User: What chemical problem does this site on the DUF1871 domain-containing protein from Bacillaceae pose for a binder?

Model: Its helices and loops mix leucines and a tyrosine with acidic side chains and small polar groups. A binder has to cover the greasy parts while giving partners to any polar atoms it takes out of water. All structures and binding changes here are computed, with none measured.

User: These are the starting sequences.

Target: MNQSQNPLILSNYEIVKKVINDWDPMDLLALGGAEDEYSLEIKKIYKALRYCDELENLAVQIKKVMDASYSTDLAPIVCLQVADIIWEELR

Minibinder: QAVELFAALRRMSDERYRRFEAAILARIQNAPPADKERLKEVYIAIIRARRRQRNAGSPSSLRAARYELEKFVDDDDMRWLMDLVEAVERDQ

Here is the predicted structure of the unmutated complex.
Amino acid sequence: MNQSQNPLILSNYEIVKKVINDWDPMDLLALGGAEDEYSLEIKKIYKALRYCDELENLAVQIKKVMDASYSTDLAPIVCLQVADIIWEELR
Amino acid sequence: QAVELFAALRRMSDERYRRFEAAILARIQNAPPADKERLKEVYIAIIRARRRQRNAGSPSSLRAARYELEKFVDDDDMRWLMDLVEAVERDQ
Repeated sequence: MNQSQNPLILSNYEIVKKVINDWDPMDLLALGGAEDEYSLEIKKIYKALRYCDELENLAVQIKKVMDASYSTDLAPIVCLQVADIIWEELR
Repeated sequence: QAVELFAALRRMSDERYRRFEAAILARIQNAPPADKERLKEVYIAIIRARRRQRNAGSPSSLRAARYELEKFVDDDDMRWLMDLVEAVERDQ
């Protein structure tokens, strides 16, 4: 074992959930919304992961899912930054 | 009245909805501190209703979404929300 510790390892679903909730693009959690407010979008993004060959594909999916749910026009660069965070943690 | 508000939310284009949503945020910003917490609950209820409408797969899903909206928005809120709907529909 190259490392002496066994850190808690997040599943890919939990990685997506953590990143999307930390981002909180609609300020729903900041305004006192439920911790599962983005659960539908998180599930959709998680299911889309297996079709993402590149980081840019994930960014497109994040924008698509969030804009569809919330009637937004999220900046592609913001969605790319969020995707990059997820992508670096994926297993 | 919930029926009317819910139907109006469903009819809104994305652009009109964003303006409607922004108007609610402005009302919260300008509200007395005692009212802000309640108005935030109304704001969240509206966002939930619109999101559920956009993700509904059946008539029963839409009825459930309307029922949830009714739980969090009282008759007084319905009045000013419908005034905002009319303002947005006049679309300048």

What does Arg51Lys do, in the binder's third helix?

Model: The variant is predicted to bind more tightly and becomes the running best. Like arginine, lysine forms a salt bridge with target Glu41, hydrogen bonds to Tyr70 and the Glu37 backbone, and packs against Glu41 and Tyr70. It adds packing on target Ser69, while binder Asn55 loses its hydrogen bond there. The slimmer cation may fit this pocket better.

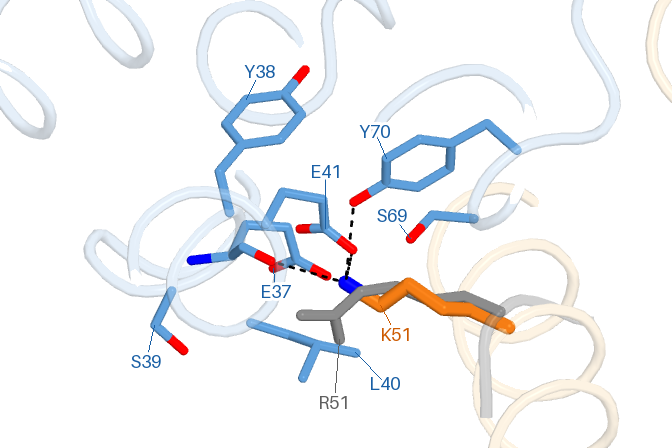
Arg51Lys near target Glu37, Glu41, Ser69 and Tyr70, with the old side chain gray, the new one orange and target residues blue. Throughout, dashed lines are the polar contacts of just the one model drawn; the discussion ignores those that don't recur across predictions.

User: What about Arg18Tyr + Tyr43Ile + Arg50Glu?

Model: Predicted binding is far weaker, and the swaps are dropped. Beforehand, binder Arg18 in the second helix lies against target Ser71 and Thr72, Tyr43 covers Leu31, and Arg50 hydrogen bonds to Ser71. The variant has no reliable docked arrangement, and any of the three swaps could be responsible.

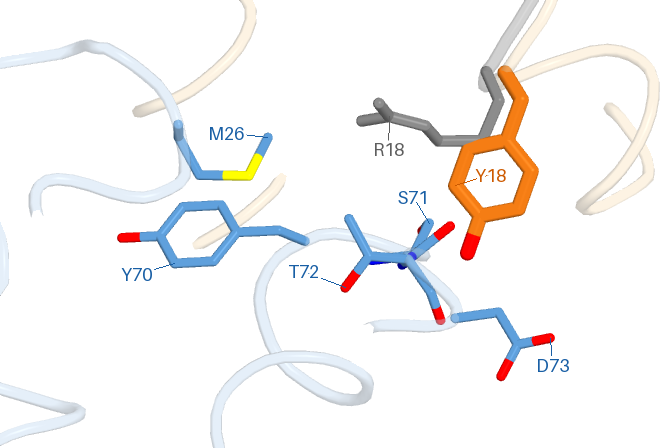
Arg18Tyr laid onto the earlier design's pose, near target Ser71 and Thr72.

User: And Lys51Asn + Asn55Asp?

Model: This pair is also expected to bind far more weakly, with no dependable pose. Asparagine lacks the charge and reach that Lys51 offers target Glu41. In the binder's following loop, Asn55 touches target Leu40 and hydrogen bonds to Lys44. Aspartate could suit that lysine, but together the swaps make the binder more negative beside an acidic patch, a plausible cost.

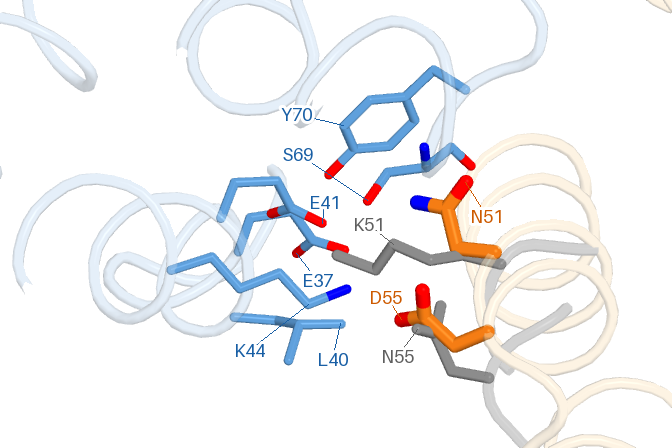
Lys51Asn + Asn55Asp laid onto the earlier design's pose, near target Leu40, Glu41 and Lys44.

User: How does Arg18Gln + Lys40Ala fare?

Model: Predicted binding is about the same, so the running best stands. Gln18 trades arginine's packing for a hydrogen bond to the target's Ser71 backbone. Ala40 still touches target Leu31, suggesting that this contact needs little side chain. Binder Tyr43 gains a hydrogen bond to the target's Met26 backbone, while Lys51 loses its packing on Glu41 and Asn55 loses its contacts.

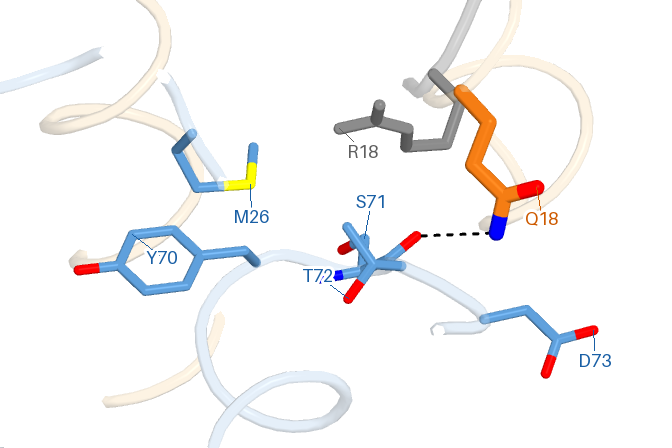
Arg18Gln beside target Ser71 and Thr72.

User: What happens with Tyr43Asp + Ile44Leu?

Model: The model has it binding far more weakly and cannot place it with confidence. Both original binder residues pack against target Leu31. Leucine preserves the greasy character, whereas aspartate puts a charge beside a hydrophobic group. That makes Tyr43Asp the likelier culprit, though it is not isolated.

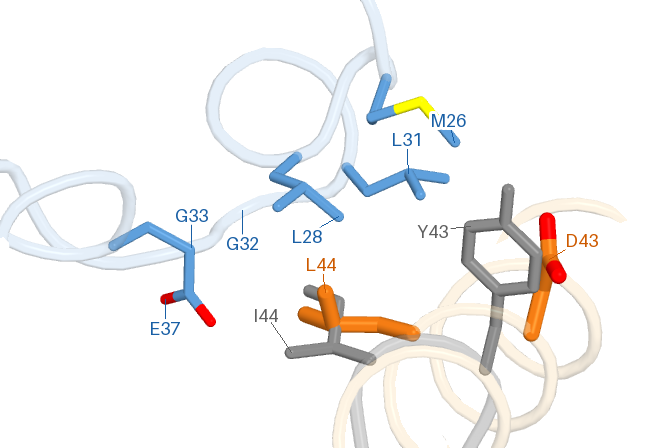
Tyr43Asp + Ile44Leu around target Leu28 and Leu31.

User: What about Val88Ile, in the fifth helix?

Model: It leaves predicted binding essentially unchanged and is not kept. Neither side chain makes lasting contact with the target. The bond from binder Tyr43 to target Met26 appears again, without evident benefit.

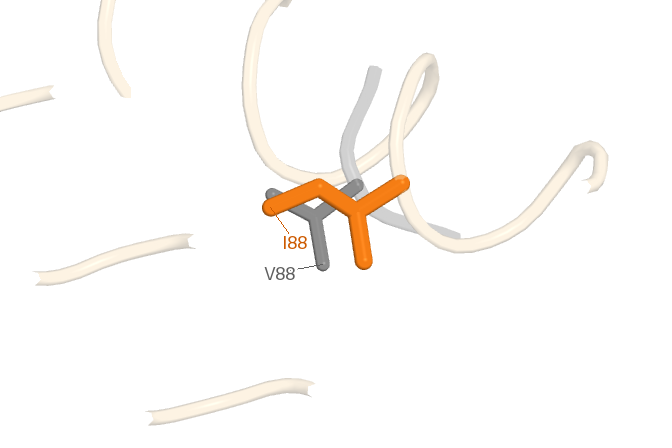
Val88Ile, with no target residue close enough to be drawn.

User: And Arg50Glu by itself?

Model: That variant is predicted to bind far more weakly. Arg50 hydrogen bonds to target Ser71, and with glutamate no convincing pose emerges. A shorter, negative side chain that cannot donate a hydrogen bond probably suits this acidic target poorly. This swap could account for the earlier triple's result, so that result says little about Arg18Tyr or Tyr43Ile.

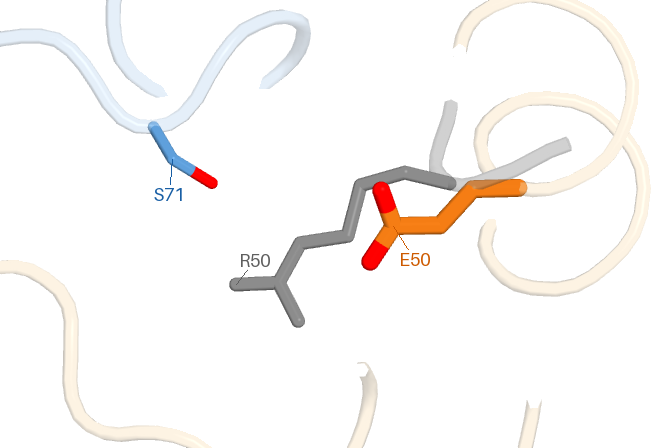
Arg50Glu laid onto the earlier design's pose, beside target Ser71.

User: What does Asp14Asn do, in the second helix?

Model: Computed binding holds about level, and the running best keeps aspartate. Both residues hydrogen bond to target Ser71 and rest against it, so the charge appears dispensable. Binder Tyr43 again reaches the target's Met26 backbone, while Lys51 and Asn55 lose packing on target Glu41 and Leu40, respectively.

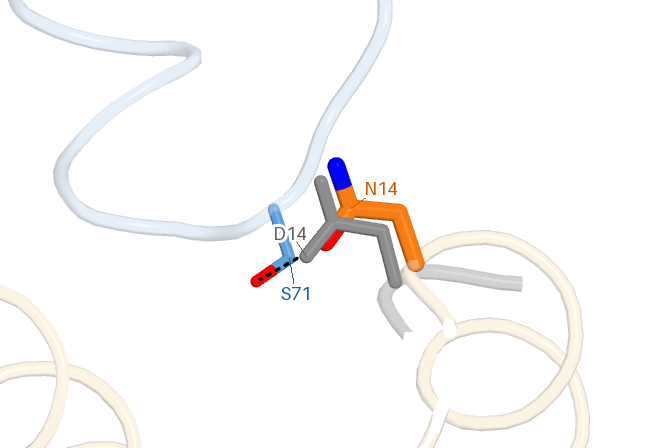
Asp14Asn beside target Ser71.

User: How about Glu21Asp + Lys40Arg + Ile47Arg?

Model: Far weaker binding is predicted, with no trustworthy pose. In the running best, binder Glu21 only grazes target Met26, Lys40 rests on Leu31, and Ile47 sits against Leu28 and Tyr70. Forcing arginine's charge into that last, hydrophobic spot looks the most costly, but the swaps cannot be separated.

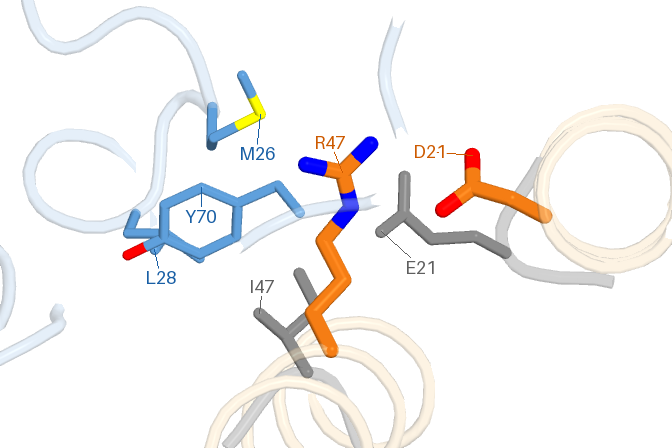
Glu21Asp + Ile47Arg near target Met26, Leu28 and Tyr70.

User: And Tyr17Phe + Asp75Pro?

Model: This variant is modelled as binding more tightly, and both swaps carry forward. Binder residue 17 just brushes target Tyr70 and Ser71 with or without its hydroxyl, and residue 75, in the fifth helix, has no stable target contact either way. The bond from Tyr43 to target Met26 appears, but it also does so in variants with no gain. The contacts leave this result unexplained.

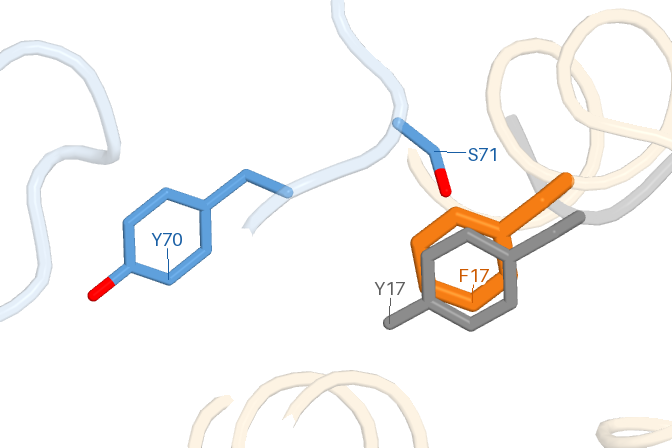
Tyr17Phe near target Tyr70 and Ser71.

User: What comes of Glu41Arg + Gln53Ile + Asn55Gln on the binder?

Model: Predicted binding tightens again, making this the running best. Asn55 only skims target Leu40 and Lys44 by now, whereas the longer Gln55 packs against Leu40. Binder positions 41 and 53, in the third helix, make no persistent target contact before or after. Better packing or a more positive net charge may help, but no single swap can take the credit.

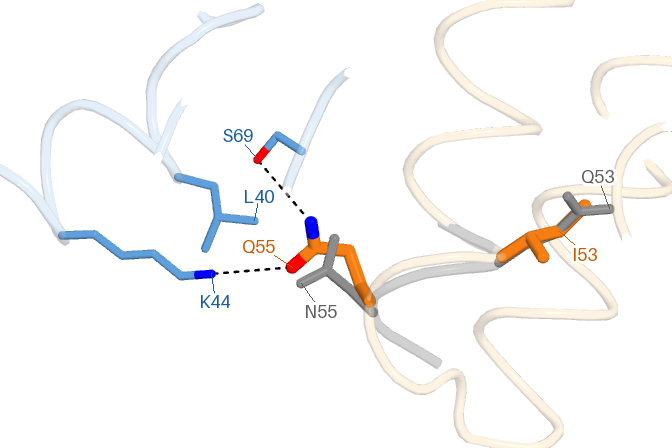
Gln53Ile + Asn55Gln, with target Leu40, Lys44 and Ser69.

User: What about Met82Leu?

Model: The prediction hardly moves, so methionine stays. This swap exchanges one hydrophobic residue for another in the binder's fifth helix, and neither engages the target steadily.

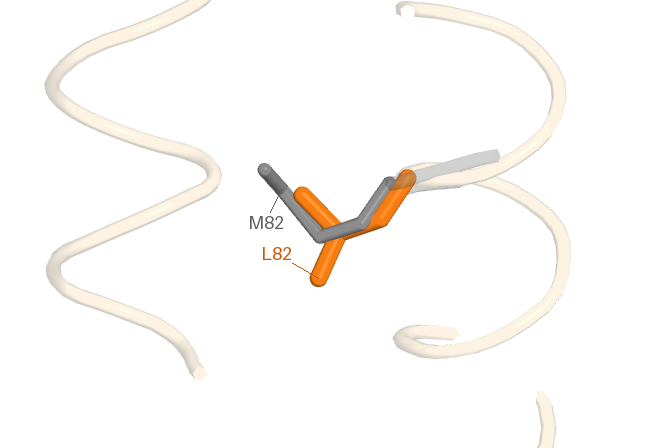
Met82Leu, with no target residue near enough to be shown.

User: And Asp14Asn + Leu25Lys?

Model: The pair is predicted to bind more tightly and joins the running best. Asn14 preserves the contacts with target Ser71. In the same helix, Leu25 hardly reaches target Leu31, whereas Lys25 packs against Asp27 and forms a salt bridge with it. Binder Arg54 loses its hydrogen bond to Ser71. Since Asp14Asn alone is neutral in an earlier design, the new charge pair is the likelier source of the gain.

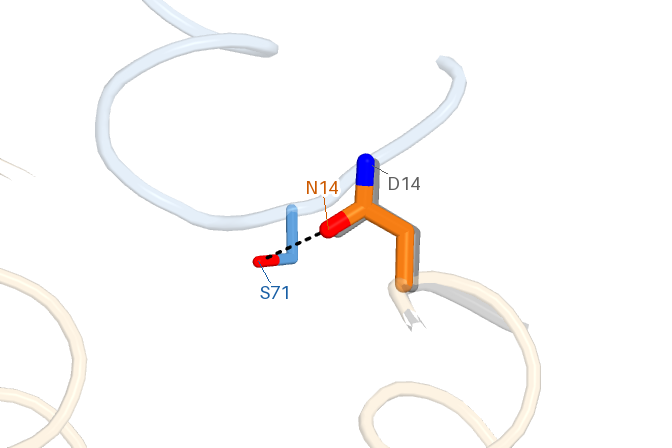
Asp14Asn next to target Ser71.

User: What does Arg18Gln do alone?

Model: Expected binding is much the same, and arginine is retained. Glutamine keeps the hydrogen bond to the target's Ser71 backbone but gives up packing on Thr72, while binder Phe17 settles against Ser71. A neutral donor seems sufficient here.

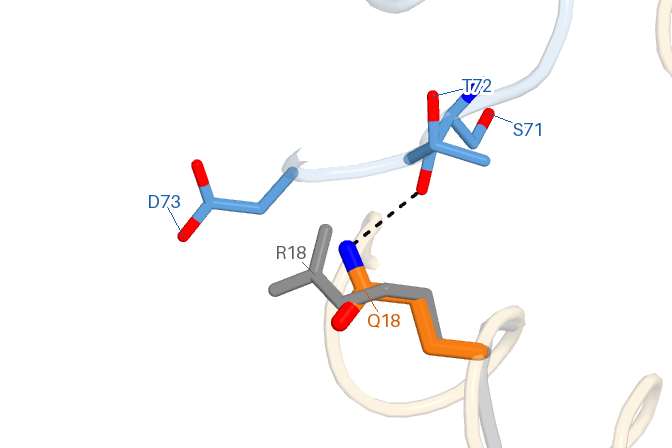
Arg18Gln near target Ser71, Thr72 and Asp73.

User: And Phe17His?

Model: There is no appreciable change in predicted binding, so phenylalanine remains. Histidine loses the faint contact with target Tyr70 and Ser71, and binder Arg54 regains its bond to Ser71. The ring at position 17 appears peripheral.

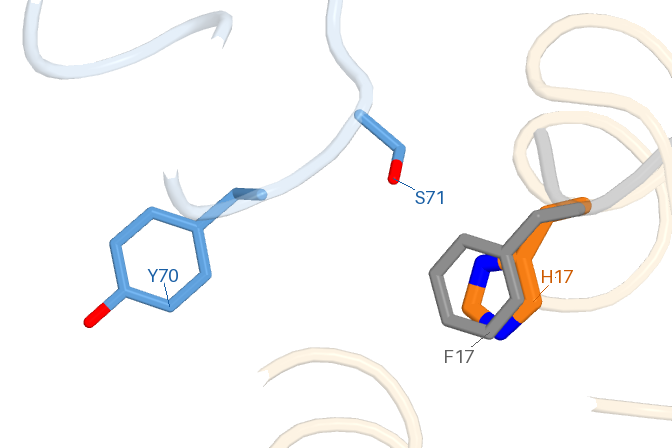
Phe17His near target Tyr70 and Ser71.

User: What about Arg18Ser?

Model: It is predicted to bind more weakly and is set aside. Serine holds neither arginine's hydrogen bond to the target's Ser71 backbone nor its packing on Thr72. Since glutamine is tolerated, reach probably matters more than charge.

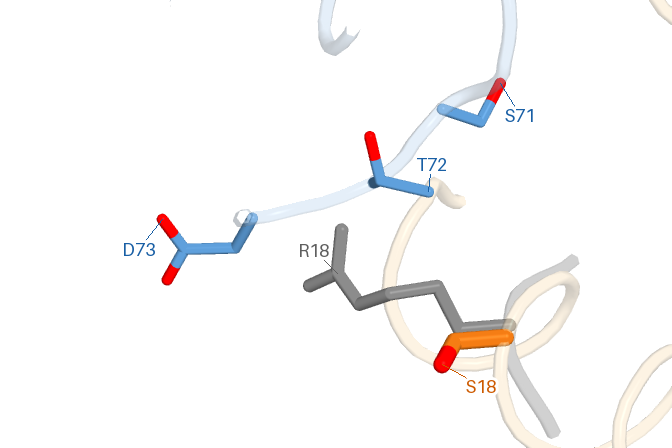
Arg18Ser near target Ser71, Thr72 and Asp73.

User: Which design is best overall?

Model: The one carrying Asp14Asn + Tyr17Phe + Leu25Lys + Glu41Arg + Arg51Lys + Gln53Ile + Asn55Gln + Asp75Pro. It is predicted to bind far more tightly than the start, with a confidently modelled interface.

Its sequence is: QAVELFAALRRMSNERFRRFEAAIKARIQNAPPADKERLKRVYIAIIRARKRIRQAGSPSSLRAARYELEKFVDPDDMRWLMDLVEAVERDQ

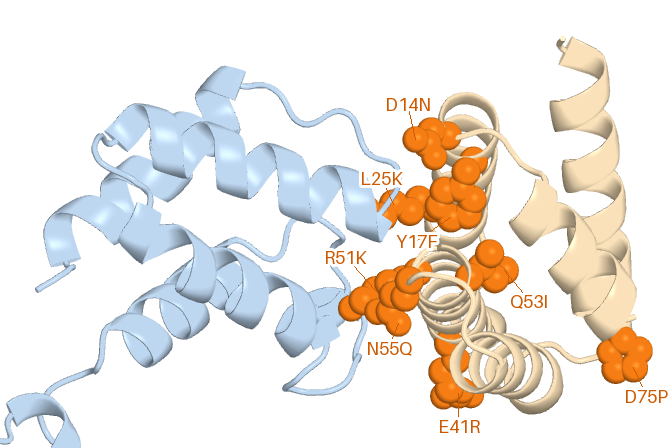
The whole final complex, with the target pale blue, the binder pale orange and side chains that differ from the start as orange spheres.

User: So what does this target want from a binder?

Model: The predictions favor a hydrophobic center, with binder Tyr43, Ile44 and Ile47 covering target Leu31, Leu28 and Tyr70. Around it they favor cations facing the target's acids: Lys25 at Asp27, Arg48 at Glu37, and lysine over arginine at position 51, facing Glu41. Target Ser71 is best served by hydrogen bonds from Arg50, from aspartate or asparagine at 14, and from a long donor such as arginine or glutamine at 18. Binder positions 17, 82 and 88 tolerate the swaps tried.

The predictions argue most directly against glutamate at 50 and serine at 18. From combined swaps, they also caution against putting charges into the hydrophobic center or removing the cation at 51.